# Redesigning a minibinder against a pentapeptide repeat protein

The surface this minibinder covered lay at the N-terminal end of a pentapeptide repeat-containing protein from Pseudonocardiaceae, where short strands and loops offered exposed backbone beside hydrophobic side chains.

Target sequence: MEFLQCRGIGWQLELAQAQDVFVEDSRLDYAVLRIEKVKGHLVLSGCSLREAVITGDVSNVLFTDCDLTGAEFQATRAAGCDLRGSELTGARGLLTLRGATLDASQASSAAAAIVTDAGLLLGD

Starting binder, 87 residues: MNRFRFTFSEKDIKKLLESIDLDELKKAVKDADFLPLSMKKGGSPVTITQNVKKFSLEERKETLLTFKSILQRNKITNAEASAIKKN

A model of the two together, with the target as the first chain:
């Protein structure tokens, strides 16, 4: 199932059993993604997910070249989730993504987000 | 709670958007807070819900056109859309 160039601002997207779901070049700002199970492929590529909420089992989900600025993760499982190439500035709940893959270029924004999520304040 | 449910083919969605004038569409979804689309392809059930409580009529129409486009691209001939009033 393909979602291409969709204007999905504020959507609640429920994926009970994702087999082959591809979301490409879509605007999902403020969306809520509820993922119960990924049986095959679930790929979000080139999407805007600013301030989105992503919940559930995100194991093996690919977020390729997505804007996740200020997104909130409430993952129950995240083994094999891949976030490489995506923007994570101001993201929340990164600690729920145990087993997800980041690359070194994301390290400072991910570290700042984790520190803030833990309740520490970042000064000037 | 008033709920309207439609079972559509792609052709039925076309007819809904083309033959139902704007006033009939307004009456069907005017007071709805949410516009849901439930669909399934290849064992992948997907539900999209758009909160339209603060949407203009043009924004509500654009939401339905987006739903139509998704169904057409994925060649889904039967889908379910409903309007759910808040309690």
């Amino acid at each position: 199932m393909e979602f291409l160039q969709c204007r999905g601002i504020g959507w609640q997207l429920e994926l009970a059993q994702a087999q082959d779901v591809f979301v490409e070049d879509s605007r999902l700002d403020y969306a809520v993604l509820r993922i119960e199970k990924v049986k095959g492929h679930l790929v979000l590529s080139g999407c805007s997910l600013r301030e989105a909420v992503i919940t559930g089992d995100v194991s093996n989900v690919l977020f390729t070249d997505c804007d996740l600025t200020g997104a909130e993760f409430q993952a129950t499982r995240a083994a094999g989730c891949d976030l490489r190439g995506s923007e994570l500035t101001g993201a929340r709940g990164l600690l729920t993504l145990r087993g997800a893959t980041l690359d070194a270029s994301q390290a400072s924004s991910a570290a700042a987000a984790i520190v803030t999520d833990a309740g520490l304040l970042l000064g000037d | 709670m008033n709920r309207f449910r439609f079972t559509f083919s792609e052709k039925d969605i076309k007819k809904l958007l083309e033959s139902i004038d704007l006033d009939e569409l307004k009456k069907a979804v005017k007071d709805a807070d949410f516009l849901p689309l439930s669909m399934k392809k290849g064992g992948s059930p997907v539900t999209i819900t758009q909160n339209v409580k603060k949407f203009s009529l043009e924004e509500r129409k654009e939401t339905l056109l987006t739903f139509k486009s998704i169904l057409q691209r994925n060649k889904i001939t039967n889908a379910e859309a409903s309007a759910i009033k808040k309690n």

The binder's third strand paired with the backbone of target Gln12 and Glu14, while its third helix lay against target residues including Phe3, Leu4 and Trp11. Each variant introduced substitutions into the parent sequence, the best binder up to that point. All structures were computed, so every binding effect is a prediction rather than a measurement.

## 1. Gly43 to Tyr, Val46 to Met, Ile76 to Ala

Binder Val46 rested against target Met1 and Leu15, while the loop residues Gly43 and Ile76 grazed target Gln17 and Met1, respectively. Computed binding went down sharply. No reliable pose emerged, leaving the cause unclear.

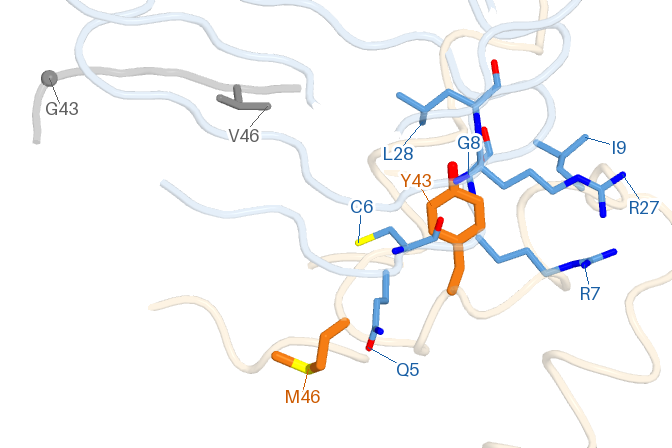
Val46 to Met and Gly43 to Tyr overlaid on the parent pose, with old side chains gray, new ones orange and target residues, including Cys6, Arg7 and Ile9, blue. In every panel, a dashed line is a polar contact in that particular model; the text goes by what most predictions agree on, which may be fewer bonds.

## 2. Gly42 to Asn, Ile48 to Ala, Asn74 to Leu

Binder Ile48 contacted target Phe3, Trp11 and Leu13, Asn74 hydrogen-bonded to the target's Glu2 backbone, and Gly42 skimmed target Gln19. The modelled interaction got much weaker. The binder could not be placed with confidence, perhaps because it had lost both hydrophobic bulk and a hydrogen-bonding amide.

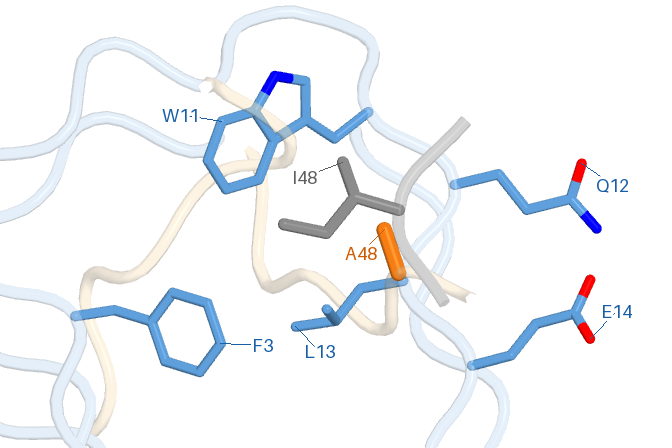
Ile48 to Ala on the parent pose, with target Phe3, Trp11 and Leu13.

## 3. Gly43 to Ala, Ser44 to Val, Thr47 to Ser

In the binder's third strand, Ser44 and Thr47 hydrogen-bonded to the target backbone at Gln19 and Glu14, respectively; Gly43 lay just before them. The substitutions were predicted to impair binding. Ser47 kept its backbone pairing, but Val44, lacking a hydroxyl, merely leaned on target Gln19. Lost packing against target Gln17 and Phe3 may also have contributed.

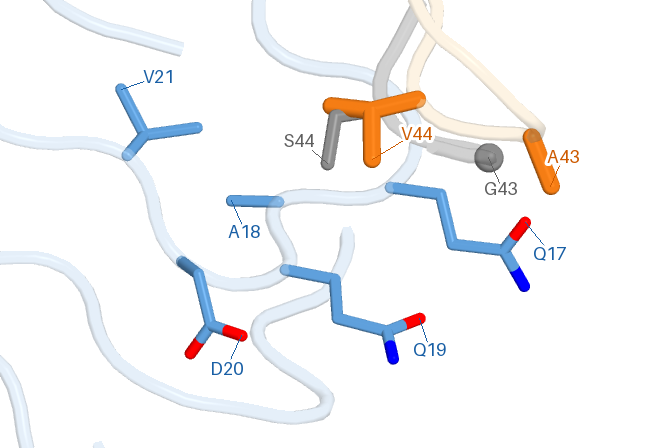
Ser44 to Val and Gly43 to Ala beside target Gln17 through Val21.

## 4. Ile48 to Pro, Thr49 to Lys, Ile76 to Leu

Binder Ile48 sat against the target's aromatic rings, Thr49 paired with target Gln12, and Ile76 brushed target Met1. This combination was predicted to destabilize the complex severely, and no dependable pose remained. Proline lacks a backbone NH and may have distorted the pairing strand.

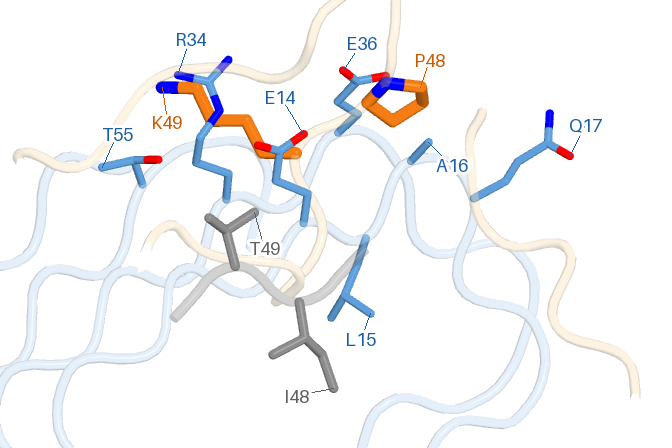
Ile48 to Pro and Thr49 to Lys on the parent pose, with target Glu14 through Gln17.

## 5. Met39 to Ile, Ser44 to Asp, Pro45 to Glu

Met39, in the binder's second strand, touched target Met1 and Phe3, Ser44 bonded to target Gln19, and Pro45 lay against target Gln17. Computed binding went up, and this variant became the parent sequence.

Asp44 hydrogen-bonded to the backbone of target Met1, Gln19 and Asp20. The Glu45 backbone paired with target Ala16 and Gln17, and binder Gly43 also bonded to that glutamine, while Ile39 retained only target Met1. Removing proline probably let the strand pairing extend, and a carboxylate suits exposed backbone NH groups, but no substitution was tested alone.

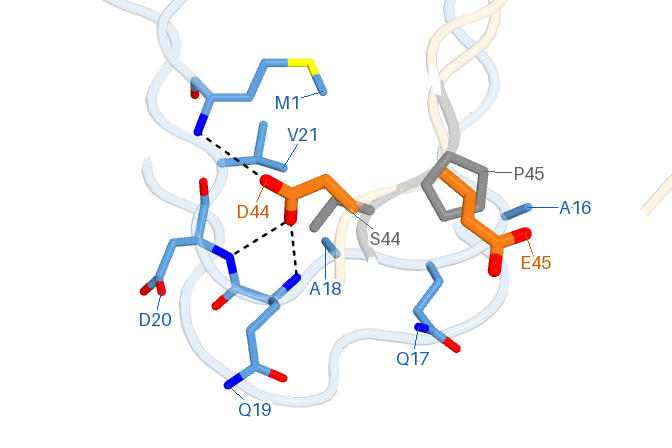
Ser44 to Asp and Pro45 to Glu with target Met1 and Ala16 through Val21.

## 6. Pro36 to Lys, Thr63 to Val, Arg73 to Lys

Arg73, on the binder's third helix, leaned on target Leu4; Pro36 and Thr63 made no lasting target contact. The modelled interaction got stronger, and all three substitutions entered the parent sequence. Lys73 hydrogen-bonded to the target's Leu4 backbone, a plausible benefit, although the other changes may have helped through the binder's fold.

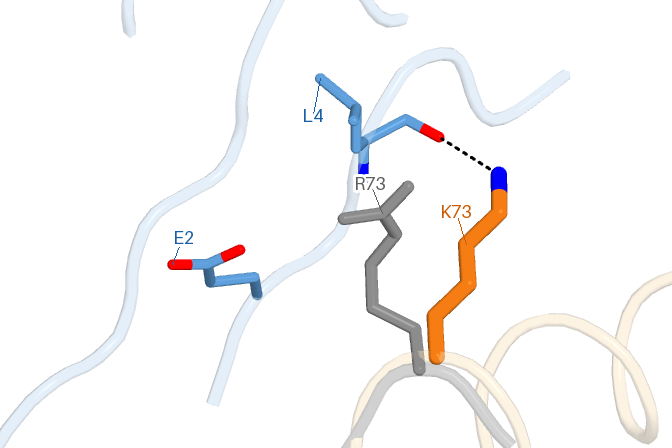
Arg73 to Lys beside target Glu2 and Leu4.

## 7. Phe4 to Tyr, Arg5 to Lys, Ile20 to Thr

These residues, in the binder's first strand and first helix, had no consistent contact with the target. Replacing them was predicted to be very harmful. No trustworthy pose formed, which the interface contacts did not explain.

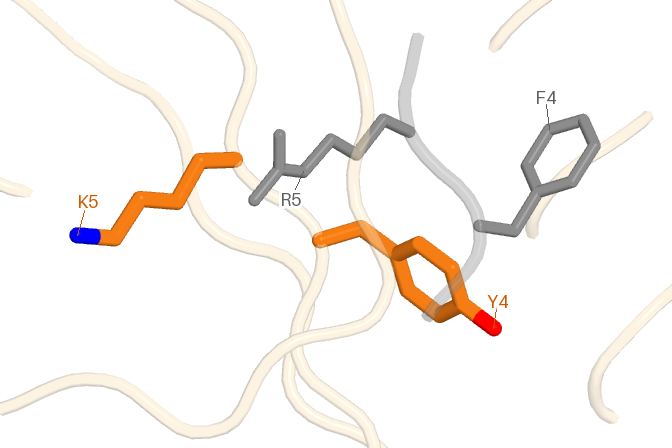
Arg5 to Lys and Phe4 to Tyr on the parent pose, with no target residue close enough to draw.

## 8. Lys54 to Gly, Leu65 to Glu, Ala81 to Leu

None of these binder residues, in a loop, the third helix and the fourth strand, regularly touched the target. Computed binding stayed about level, so the parent sequence was kept. The replacements made no lasting target contacts either. Binder Lys73 lost its bond to target Leu4, suggesting that this bond was dispensable.

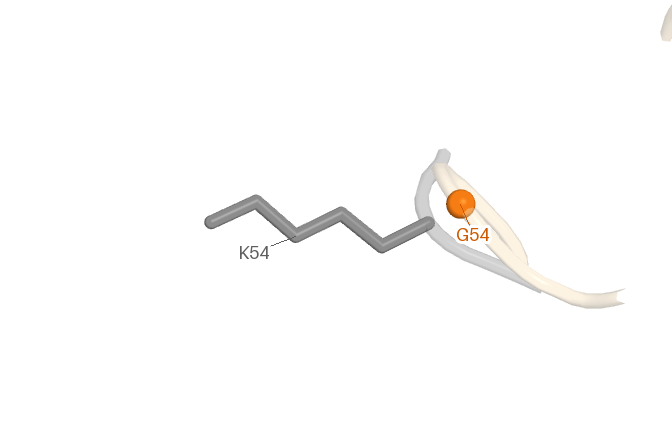
Lys54 to Gly, with no target residue within drawing range.

## 9. Asp44 to His, Val46 to Ile, Gln50 to Phe

Binder Asp44 bonded to the target backbone, Val46 touched target Met1, Phe3 and Leu15, and Gln50 hydrogen-bonded to target Ile9 and Trp11. The modelled interaction got weaker. His44 settled against target Ala18 and Gln19, Ile46 traded target Phe3 for Ala18, and Phe50 met target Gly8 and Trp11. New packing apparently could not replace the hydrogen bonds lost at both ends of the strand.

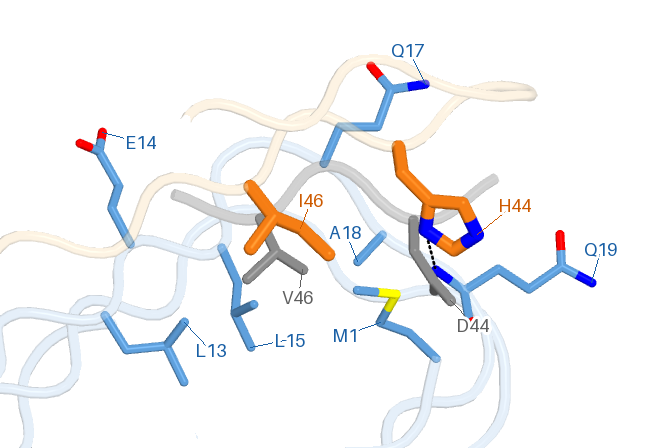
Val46 to Ile and Asp44 to His with target Met1, Leu15, Ala18 and Gln19.

## 10. Val46 to Ser, Ile48 to Leu, Gln50 to Leu

Together, these binder side chains covered target Met1, Phe3, Leu15 and Trp11. The variant was predicted to impair binding greatly and had no well-defined pose. Serine was probably too small and polar for this patch, and Leu50 could not supply glutamine's side-chain hydrogen bonds.

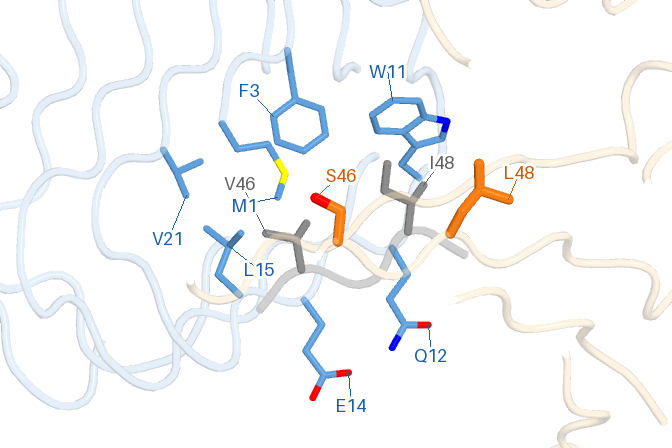
Val46 to Ser and Ile48 to Leu on the parent pose, with target Met1, Phe3, Trp11 and Leu15.

## 11. Lys41 to Arg, Asp44 to Glu, Glu45 to Asn

Binder Lys41 grazed target Met1, while Asp44 and Glu45 bonded to the target backbone. The changes were predicted to be harmless but offered no clear gain, and the parent sequence stood. Asn45 preserved the pairing with target Ala16 and Gln17. Glu44 bonded only to target Gln19, so aspartate's fuller network seemed unnecessary here.

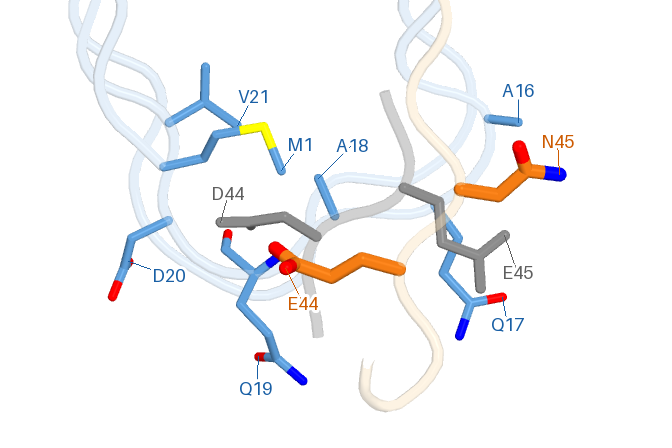
Asp44 to Glu and Glu45 to Asn with target Met1 and Ala16 through Val21.

## 12. Asp44 to Trp, Thr47 to Asn, Asn74 to Met

Binder Asp44 nestled against target Met1 and Val21, Thr47 paired with target Glu14, and Asn74 bonded to target Glu2. Computed binding fell steeply, with no credible pose. Losing polar side chains at 44 and 74 may have left the target backbone without partners.

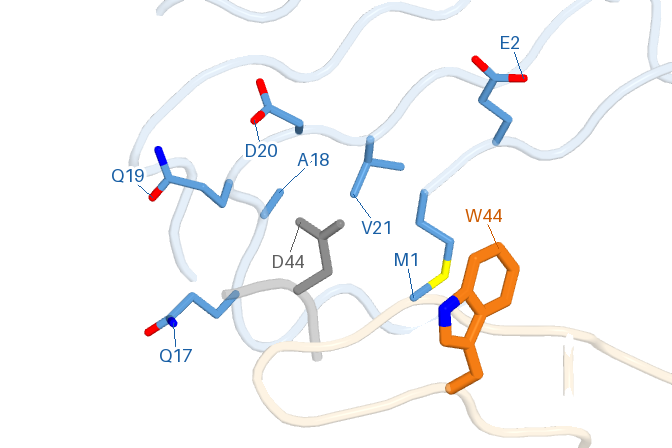
Asp44 to Trp on the parent pose, with target Met1, Glu2 and Gln17 through Val21.

## 13. Leu22 to Val, Asp44 to Ser, Gln72 to Lys

Of these binder residues, only Asp44 steadily engaged the target, around Met1 and Gln19. The modelled interaction got far weaker, and the binder's placement became uncertain. Losing the carboxylate was a likely factor, although the starting design had docked with serine there.

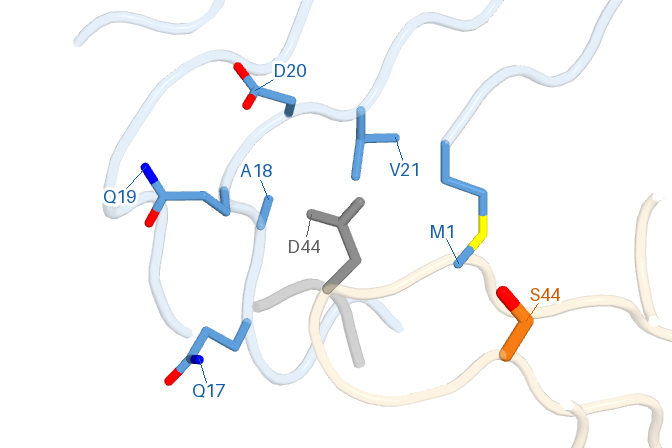
Asp44 to Ser on the parent pose, with target Met1 and Gln17 through Val21.

## 14. Glu45 to Asp, Ile48 to Ser, Gln50 to Gly

Binder Glu45 paired with target Ala16 and Gln17, while Ile48 and Gln50 both touched target Trp11. The substitutions were predicted to destabilize the complex greatly. Asp45 kept the pairing, but Ser48 lost target Phe3 and Gly50 scarcely reached the tryptophan. Binder Ile70 also lost that ring, so poorer coverage of the aromatic patch was probably responsible.

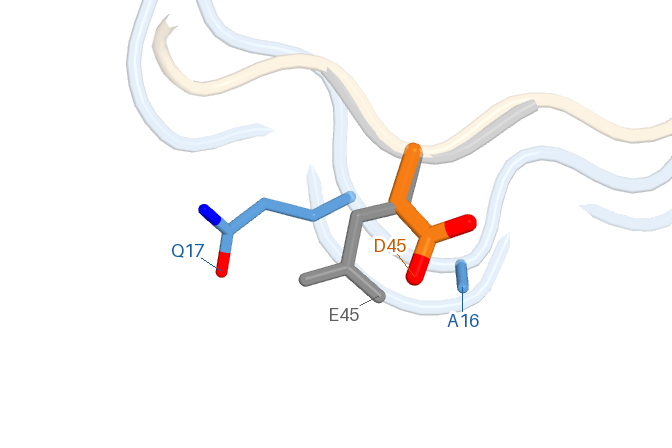
Glu45 to Asp beside target Ala16 and Gln17.

## 15. Glu45 to Arg, Ile48 to Val, Ile70 to Tyr

Binder Glu45 lay along target Gln17, Ile48 touched target Phe3 and Trp11, and helical Ile70 spanned target Phe3, Cys6 and Trp11. Computed binding dropped a long way. Arg45 and Val48 retained their predecessors' contacts, but Tyr70 shifted toward target Met1 and Glu2, leaving Cys6 and Trp11. Binder Lys73 and Asn74 also lost contacts, suggesting that the bulky ring disturbed the helix's fit.

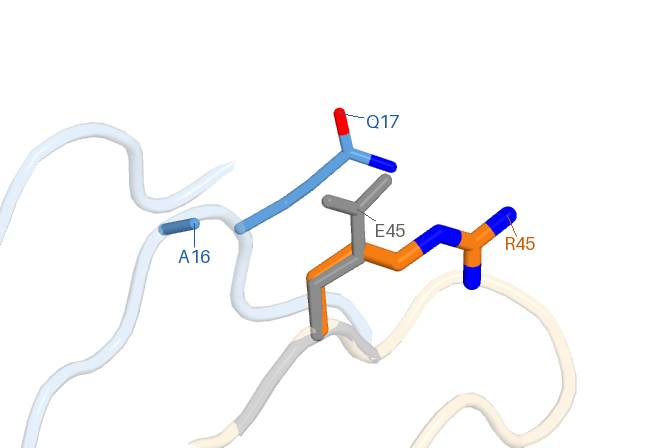
Glu45 to Arg beside target Ala16 and Gln17.

## 16. Glu18 to Ser, Asp44 to Ser, Lys73 to Arg

Binder Asp44 and Lys73 bonded to the target backbone, whereas Glu18, in the first helix, had no regular target partner. The set was predicted to be severely harmful and yielded no convincing pose. Ser44 again came under suspicion, but both it and Arg73 were present at the start, so the size of the loss remained unexplained.

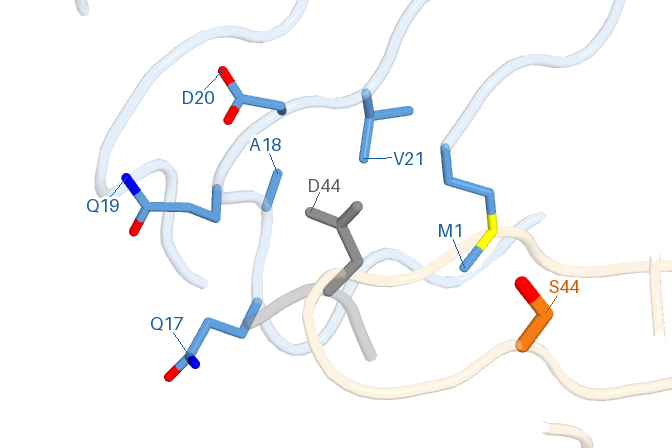
Asp44 to Ser overlaid on the parent pose near target Met1, Gln19 and Asp20.

## 17. Ile39 to Val, Gln50 to Leu, Ile70 to Glu

Binder Ile39 touched target Met1, while Gln50 and Ile70 met at target Trp11. The modelled interaction became much weaker. Val39 kept its contact, but Leu50 lost the hydrogen bonds and Glu70 lost the tryptophan. Placing a charge against target Phe3 and Cys6 probably added to the cost.

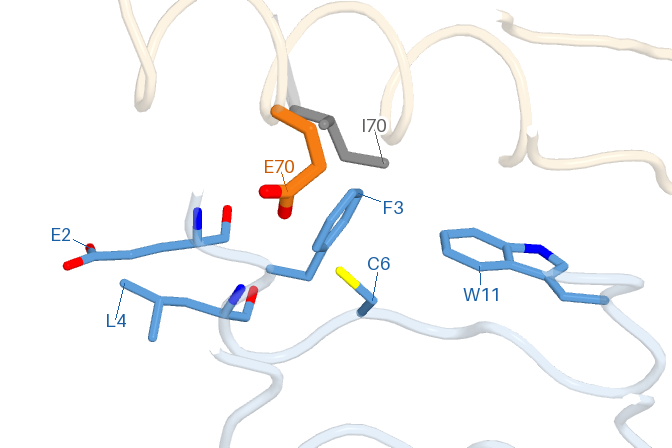
Ile70 to Glu among target Phe3, Cys6 and Trp11.

## What this target wants from a binder

The best design was variant 6, which carried Pro36 to Lys, Met39 to Ile, Ser44 to Asp, Pro45 to Glu, Thr63 to Val and Arg73 to Lys. Its predicted binding was far better than the starting design's, with a confidently modelled interface.

Final sequence: MNRFRFTFSEKDIKKLLESIDLDELKKAVKDADFLKLSIKKGGDEVTITQNVKKFSLEERKEVLLTFKSILQKNKITNAEASAIKKN

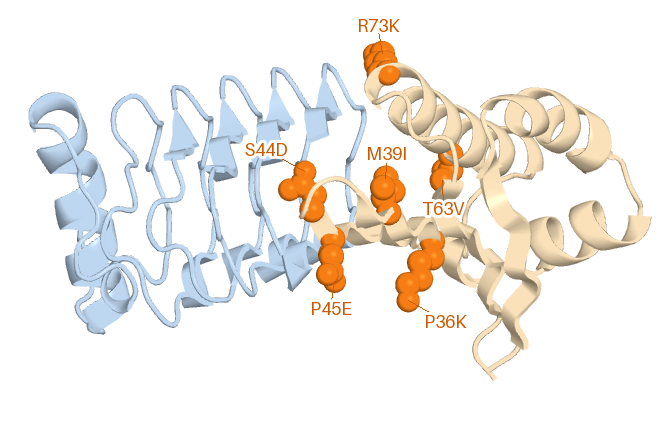
The final complex, with the target pale blue, the binder pale orange and side chains that differ from the start as orange spheres.

The predictions favored a binder strand that paired with the target through positions 45, 47 and 49. Position 45 kept that pairing as glutamate, asparagine, aspartate or arginine, and position 44 did best with an acidic side chain. Binder Val46, Ile48 and Ile70 supplied branched hydrophobic cover for the patch around target Phe3 and Trp11, with Ile39 against target Met1. At the edges, binder Gln50 and Asn74 offered amides for hydrogen bonding, while the bond from Lys73 appeared optional.

The predictions disfavored proline in the pairing strand, small or polar residues at 46 and 48, tyrosine or glutamate at 70, and loss of the amides at 50 and 74. Because substitutions always came in groups, each preference remained an inference, and even changes away from the interface could sharply lower computed binding.